Scientist: The target is acyl carrier protein from Legionella: MKREQVTERIQELFRDVFDDQSLVIHESMSSSNLATWDSLHHISLLVAIQNEFQIKFSLIEIQDLQNIGSIIDLILQHVNAE

The starting binder is an antibody Fv: VH: QVQLQQSGAELVRPGTSVKISCKASGYTFTDAYMGWVKQRPGHGLEWIGDINPSSGSTNYNEKFKGKATLTADTSSSTAYMQLSSLTSEDSAVYFCATNNISGIYWGQGTTLTVSS VL: DIQMTQSSSSFSVSLGDRTTITCKASEDVKVILAWFQQKPGNAPRLLISGAGVRGTGVPSRFSGSGSGKDYTLSITSLQTEDVATYYCQQLRRRPYTFGGGTKLEIK

Computed backbone of the complex, before any changes:
Amino acid sequence: MKREQVTERIQELFRDVFDDQSLVIHESMSSSNLATWDSLHHISLLVAIQNEFQIKFSLIEIQDLQNIGSIIDLILQHVNAE
Amino acid sequence: QVQLQQSGAELVRPGTSVKISCKASGYTFTDAYMGWVKQRPGHGLEWIGDINPSSGSTNYNEKFKGKATLTADTSSSTAYMQLSSLTSEDSAVYFCATNNISGIYWGQGTTLTVSS
Amino acid sequence: DIQMTQSSSSFSVSLGDRTTITCKASEDVKVILAWFQQKPGNAPRLLISGAGVRGTGVPSRFSGSGSGKDYTLSITSLQTEDVATYYCQQLRRRPYTFGGGTKLEIK
């Protein structure tokens, strides 16, 4: 998969999980840029991503996530390793 | 360590207003919403509303519109809830709470007694 | 508004037994849900978030499960300090409603 395809698909997951259809994601965004991005929304987002791409993240991988860019990198590592 | 420290108990007369404070420490105050919760005996927990301290944007439970006014002072890392036109139905314990990336944290509660 | 229903207002259970508290949402809350313990005179304490993530310092006898509309808090090997009221809360959609609470008592 290409980075643009992943970004488009997670854009919709972010809008759904954060209940905000006007949300536009950027790779530099993190919990410090989006106040609704709390511990519960983070868990829900990761569950939604794992279901959408049919992948499973390890605890170590989850701990290293910094921003949306690092989430996209991780998704690409999993889906392109197949 | 995240802490939310609320102002002390209040005993007030009907028809007046009160302002409860919630001072945050141990996290970046502007990164998370600050929420407020009411608890009366026998009524469980009711969500009042929240505020985004970075923008000042507020959301209210419809039940509390006109009753509660939420503000935040980023320079002191303190959120405030003002309750107006007080009646005996406003007698309760009020909590502030925040949910950030590291977890969910509650203040110790502020008891409000509205008595004539 | 999302309604949160806890099916029982109270339970009486024996020490050492297990118990299950359920919470049903009126719509899918996407696991954006938390369980709290509250003892009289205290603030609520986070027990479980999301798909069963325990809060800091929460004993392993507390566990959570669920998805969609249906969520469960399980407490095994009940101890005297577990006497409390337990609440669920959804944070999927404002207003962030709580369940009515379940008071746990030891026989």

Where do they meet?

Colleague: On target helices and loops around D16–D19 and S31–S44. Binder residues carry H: or L: for heavy or light chain, numbered sequentially along each; target residues have no prefix. All structures and effects here come from computation, not experiment.

Scientist: H:N100 makes a backbone hydrogen bond with S39, H:I101 touches S31 and H42, and L:L91 meets L40. Does H:N100A/H:I101K/L:L91N compromise recognition?

Colleague: No, predicted recognition improves, making this the current lead. H:A100 only grazes S39, H:K101 keeps S31 but loses H42, and L:N91 still meets L40. These contacts don't explain the gain.

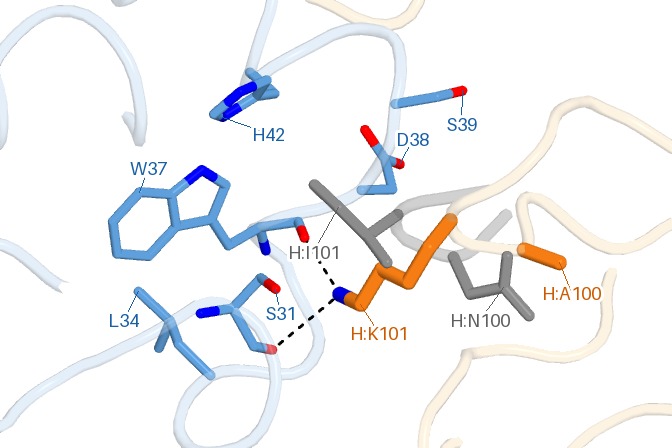
H:I101K/H:N100A near S31, S39 and H42, with old side chains gray, new ones orange and target residues blue. Throughout, dashed lines are the polar contacts of just the one model drawn; the discussion ignores those that don't recur across predictions.

Scientist: Neither H:S102 nor L:Y96 steadily touches the target. Does H:S102T/L:Y96H hold on more tightly?

Colleague: Seemingly yes, by prediction, so both swaps stay. Neither new residue makes steady contact, but H:K101 gains a hydrogen bond to L34's backbone and rests against W37, while L:V31 loses S44. The benefit may be indirect, through loop positioning.

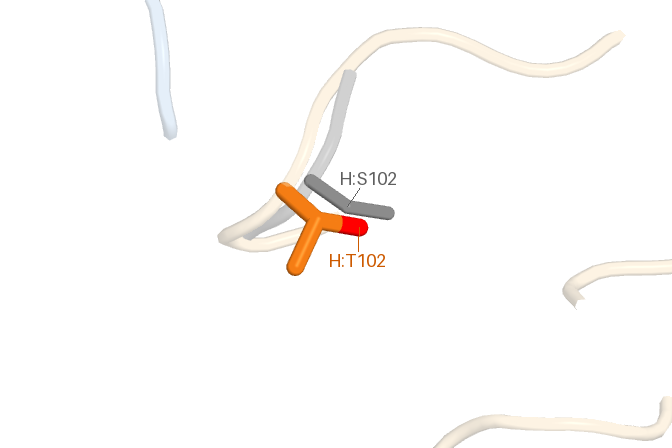
H:S102T, with no target residue close enough to draw.

Scientist: H:K101 hydrogen-bonds to the backbone of S31, L34 and W37, H:G103 grazes S39, and L:I32 contacts L40, H41 and S44. Would H:K101R/H:G103A/L:I32P bind less well than the current lead?

Colleague: Yes, far less well in the prediction. No reliable pose emerges. Adding proline or replacing glycine could distort the loops, but neither is isolated.

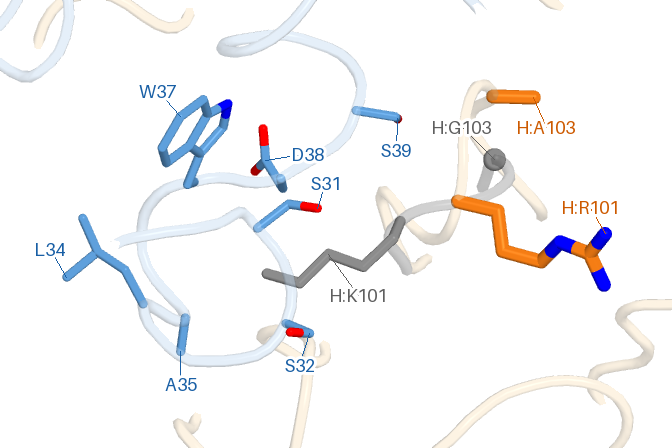
H:K101R/H:G103A near S31, L34, W37 and S39.

Scientist: H:S54 lacks steady contact, H:N99 hydrogen-bonds to D38 and S39, and L:L33 brushes L40. Does H:S54K/H:N99D/L:L33M strengthen or weaken the complex?

Colleague: It strengthens the modelled complex and becomes the current lead. H:K54 and L:M33 barely reach S32 and L40, respectively. H:D99 keeps bonding to S39 but sits near the similarly negative D38, and H:A100 loses a backbone bond to S39. Perhaps gains elsewhere compensate: H:K101 bonds to A35's backbone, and L:V31 regains S44.

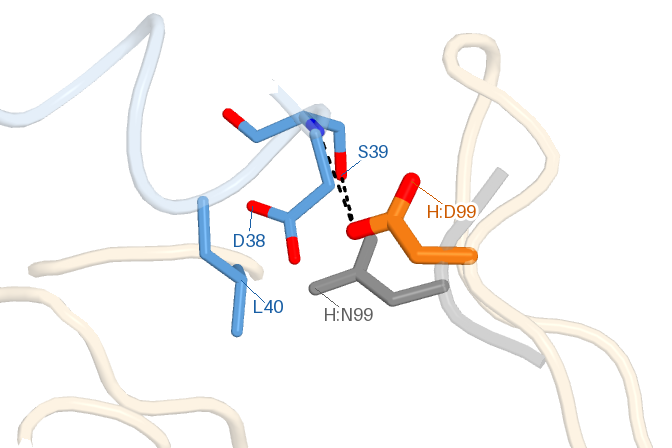
H:N99D beside D38, S39 and L40.

Scientist: H:D31 touches S32, H:K101 bonds along the target backbone, and framework residue L:S49 skims S39, L40 and I43. Is binding lower or higher after H:D31K/H:K101H/L:S49Q?

Colleague: Predicted binding is lower. H:K31 keeps S32, and L:Q49 bonds to S39 and touches I43, but H:H101 misses L34 and A35. Histidine probably lacks lysine's reach toward those backbone carbonyls.

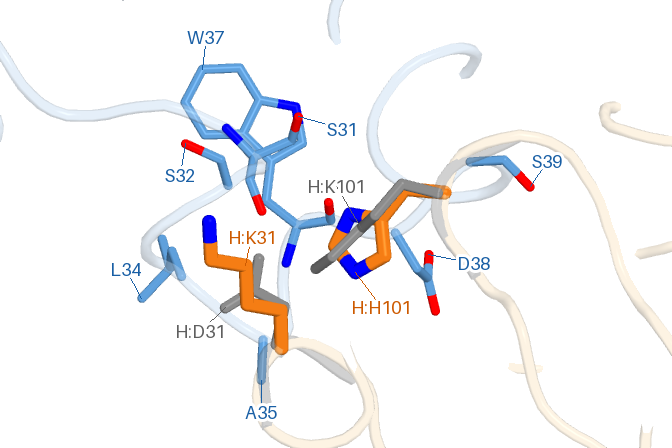
H:K101H/H:D31K near S31, S32, L34 and A35.

Scientist: H:A32 has no steady contact, L:K30 forms a salt bridge with D16, and L:I32 touches H41 and S44. How does predicted affinity change with H:A32S/L:K30S/L:I32L?

Colleague: It falls. H:S32 also lacks steady contact, and L:L32 adds L40. L:S30 retains a backbone bond to S44 but loses D16, a plausible cost of removing the positive charge.

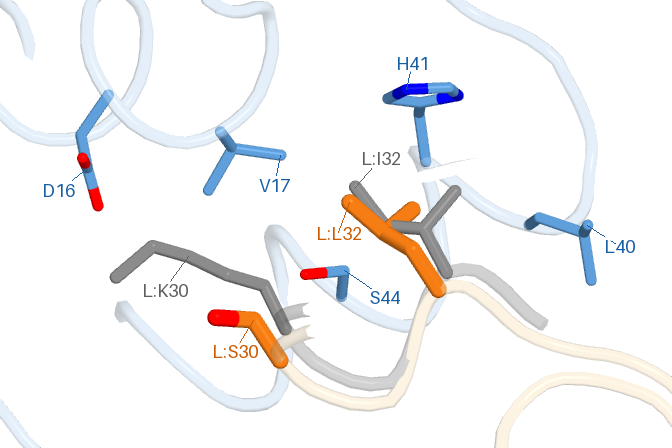
L:I32L/L:K30S near D16, L40, H41 and S44.

Scientist: H:D99 bonds to S39, L:K30 pairs with D16, and L:V31 rests on S44. Does H:D99Y/L:K30L/L:V31P compromise recognition?

Colleague: Yes, predicted recognition suffers badly. H:Y99 lies against D38 and L40 without bonding to S39, L:L30 touches D16 without a salt bridge, and L:P31 scarcely reaches S44. L:R92 also loses its bonds to the target backbone. Packing apparently cannot replace these polar links.

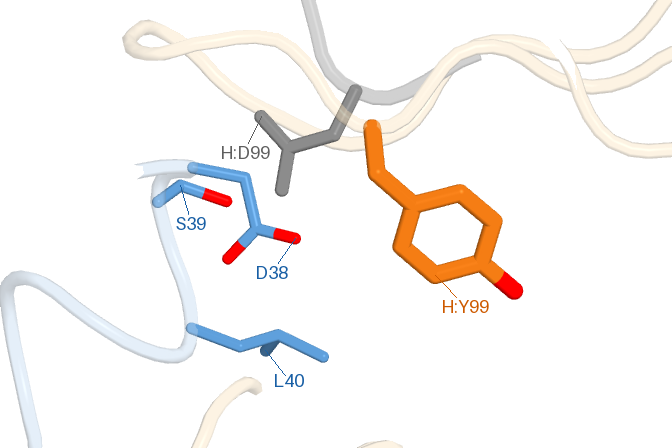
H:D99Y beside D38, S39 and L40.

Scientist: L:K30 has that salt bridge, while L:S49 only skims the target. Does L:K30M/L:S49V hold on more tightly?

Colleague: Seemingly not; its predicted grip loosens. L:M30 contacts D16 and V17, and L:V49 contacts L40 and I43. Methionine offers length without charge, which may matter, though L:A34 and L:R92 also lose contacts.

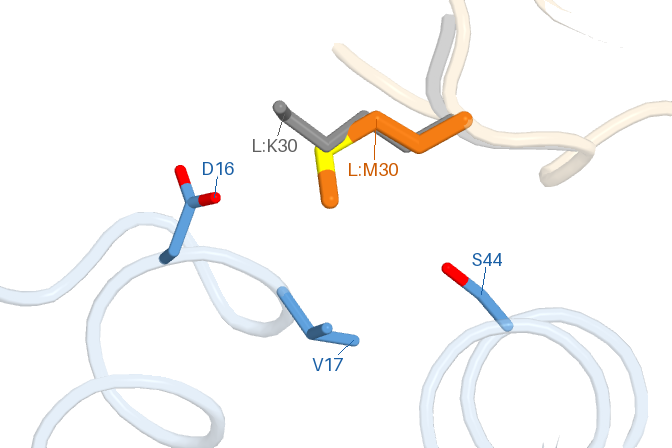
L:K30M near D16, V17 and S44.

Scientist: H:D99 bonds to S39, while L:M33 and L:S49 brush L40. Would H:D99T/L:M33S/L:S49F bind less well than the current lead?

Colleague: Yes, it is expected to bind far less well. L:S33 stays marginal and L:F49 meets L40 and I43. H:T99 loses the S39 bonds, and H:K101 lets go of S31 and L34, suggesting that the heavy-chain loop is unsettled.

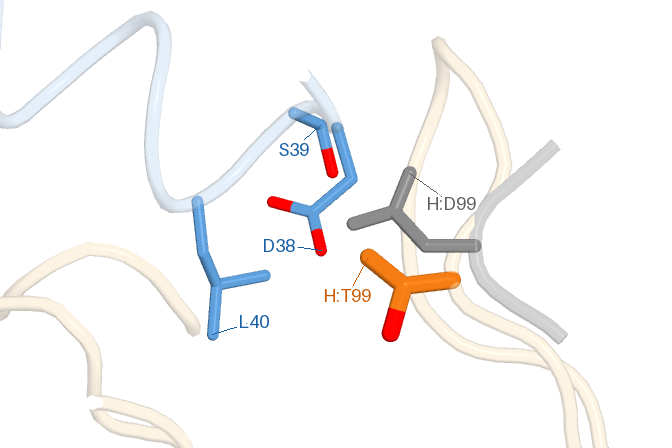
H:D99T beside D38, S39 and L40.

Scientist: H:Y33 lies against A35 and T36, L:I32 against H41 and S44, and L:M33 grazes L40. Does H:Y33H/L:I32V/L:M33R strengthen or weaken the complex?

Colleague: It greatly weakens the predicted complex, leaving no trustworthy pose. Shrinking the packing residues or fitting in a charged arginine might be responsible, but there are no contacts to judge by.

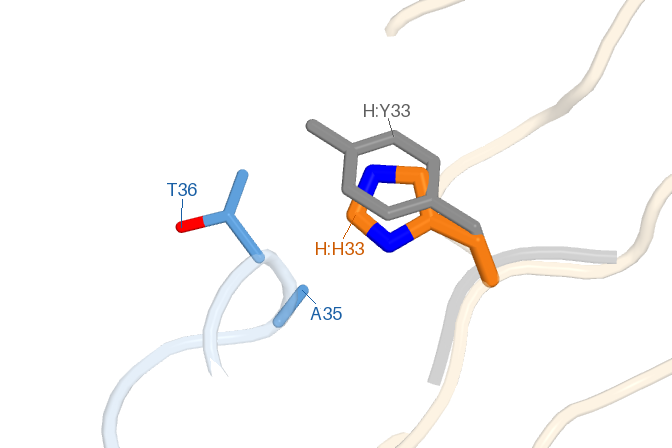
H:Y33H overlaid on the earlier design's pose, near A35 and T36.

Scientist: H:K101 bonds to the target backbone, L:K30 pairs with D16, and L:V53 touches I43. Is binding lower or higher after H:K101H/L:K30S/L:V53S?

Colleague: Much lower, as modelled. H:H101 merely brushes S31 and S39, L:S30 loses D16, and L:S53 hardly reaches I43. Losses across separate patches probably add up.

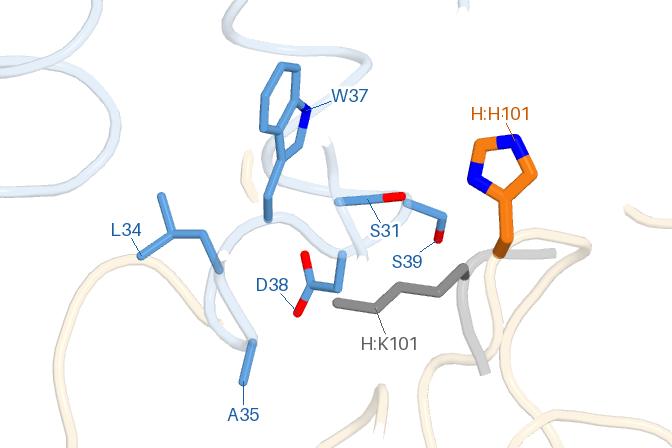
H:K101H near S31, L34, A35 and W37.

Scientist: L:I32 contacts H41 and S44, and L:S49 skims S39, L40 and I43. Describe the change in predicted affinity from L:I32L/L:S49L.

Colleague: It falls. Both leucines reach L40, and L:L49 also meets I43, yet L:A34 loses L40 and L:R92 loses V17 and D19. The new hydrophobic packing may displace useful neighbours.

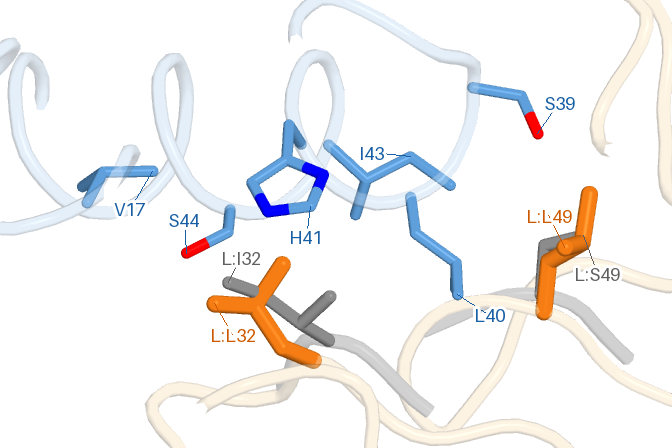
L:I32L/L:S49L around L40, H41, I43 and S44.

Scientist: H:Y33 touches A35 and T36, and H:D99 bonds to S39. L:R92 pairs with D16 and bonds to the backbone of D16 and V17. Does H:Y33K/H:D99S/L:R92K compromise recognition?

Colleague: Yes, severely in the prediction. H:K33 loses T36, H:S99 bonds to D38 instead of S39, and L:K92 drops V17 and shifts its salt bridge to D19. H:K101 also loses most of its backbone bonds, so the damage seems distributed.

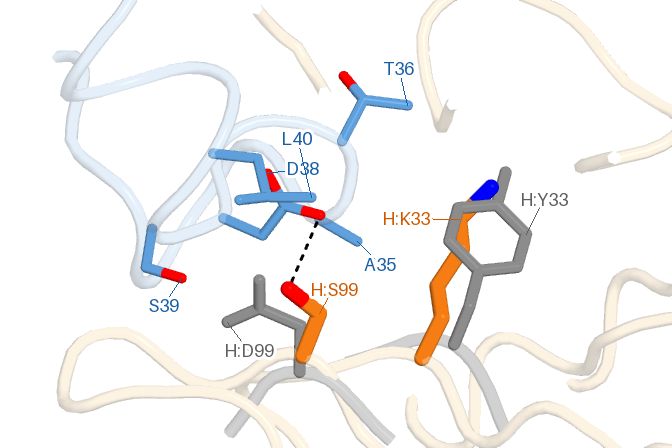
H:D99S/H:Y33K near A35, T36, D38 and S39.

Scientist: H:D99 sits against D38 and S39, L:G50 grazes L40 and I43, and L:N91 contacts L40. Does H:D99K/L:G50Y/L:N91I hold on more tightly?

Colleague: Seemingly not; its computed grip loosens sharply, and the pose is uncertain. Lysine might look complementary to D38, but these larger side chains could crowd the area around L40.

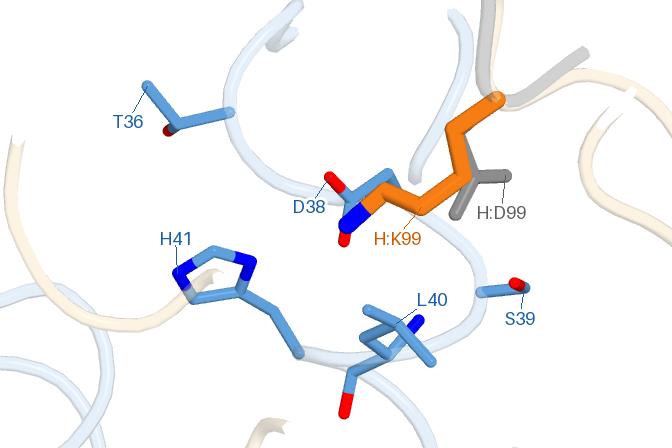
H:D99K overlaid on the earlier design's pose, near D38, S39 and L40.

Scientist: L:V31 rests on S44, and L:R92 engages D16, V17 and D19. Would L:V31T/L:R92A bind less well than the current lead?

Colleague: Yes, less well by prediction. L:T31 barely reaches S44, and L:A92 only brushes D19. Losing arginine's salt bridge and hydrogen bonds is a likely contributor.

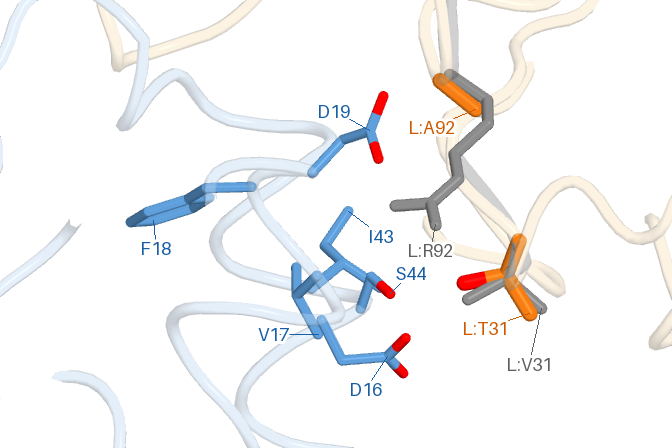
L:R92A/L:V31T near D16, V17, D19 and S44.

Scientist: H:Y33 covers A35 and T36, L:G50 skims L40 and I43, and L:V53 touches I43. Does H:Y33R/L:G50N/L:V53I strengthen or weaken the complex?

Colleague: It weakens the modelled complex greatly. L:N50 gains a bond to L40's backbone and L:I53 keeps I43, but H:R33 loses T36, and H:K101 loses L34 and A35. The tyrosine ring may help seat that target loop.

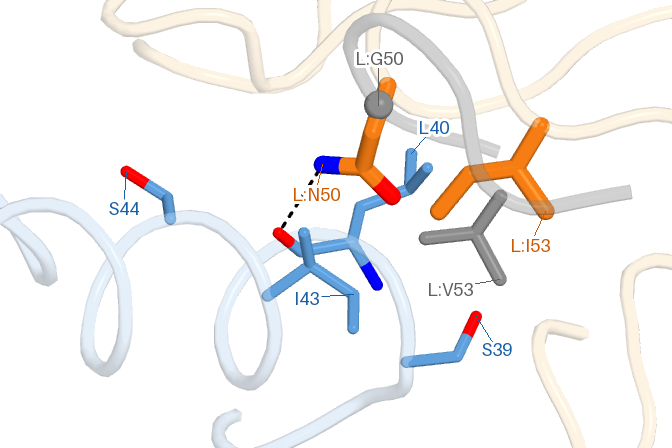
L:G50N/L:V53I near L40 and I43.

Scientist: H:D99 bonds to S39, H:K101 bonds along the target backbone, and L:I32 meets H41 and S44. Is binding lower or higher after H:D99K/H:K101L/L:I32T?

Colleague: Predicted binding is far lower, with no dependable pose to inspect. Leucine's side chain cannot donate lysine's hydrogen bonds, though any of these swaps could contribute.

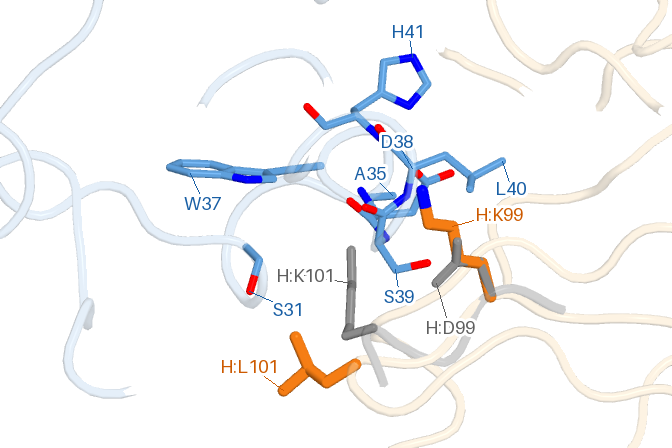
H:K101L/H:D99K overlaid on the earlier design's pose, near S31, W37, D38 and S39.

Scientist: Which design is best overall?

Colleague: The one carrying H:S54K/H:N99D/H:N100A/H:I101K/H:S102T and L:L33M/L:L91N/L:Y96H, predicted to bind far better than the start, with a confidently modelled interface: VH: QVQLQQSGAELVRPGTSVKISCKASGYTFTDAYMGWVKQRPGHGLEWIGDINPKSGSTNYNEKFKGKATLTADTSSSTAYMQLSSLTSEDSAVYFCATDAKTGIYWGQGTTLTVSS VL: DIQMTQSSSSFSVSLGDRTTITCKASEDVKVIMAWFQQKPGNAPRLLISGAGVRGTGVPSRFSGSGSGKDYTLSITSLQTEDVATYYCQQNRRRPHTFGGGTKLEIK

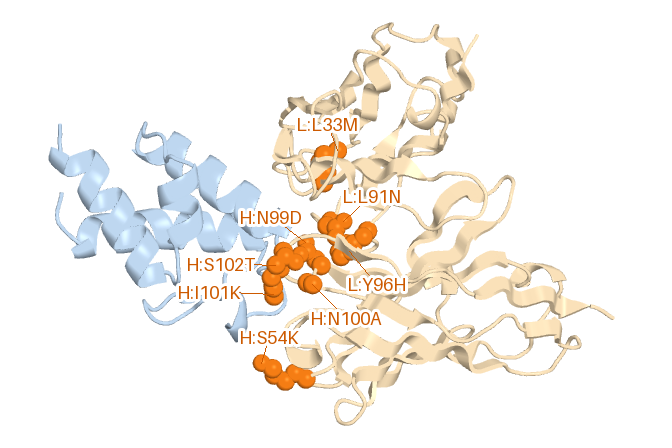
The whole final complex, target pale blue and binder pale orange, with side chains changed from the start as orange spheres.

Scientist: So what does this target want from a binder?

Colleague: The swaps came in groups, so individual preferences are inferences. On the heavy chain, the predictions favor lysine at H:101, long enough to donate hydrogen bonds to the backbone of S31, L34, A35 and W37. They also favor a compact acceptor for S39 at H:99, where aspartate is tolerated despite D38, and tyrosine at H:33 against A35 and T36.

On the light chain, they favor positive L:K30, L:R92 and L:R93 facing acidic D16 and D19. Modest side chains at L:V31, L:I32, L:A34, L:V53 and L:N91, together with H:I104, fit the helix from L40 to S44.

The predictions argue against removing the charge at L:30 or L:92, replacing H:Y33, H:D99, H:K101 or L:I32, and enlarging L:S49 or L:G50. Extra packing around L40 repeatedly comes with lost contacts elsewhere.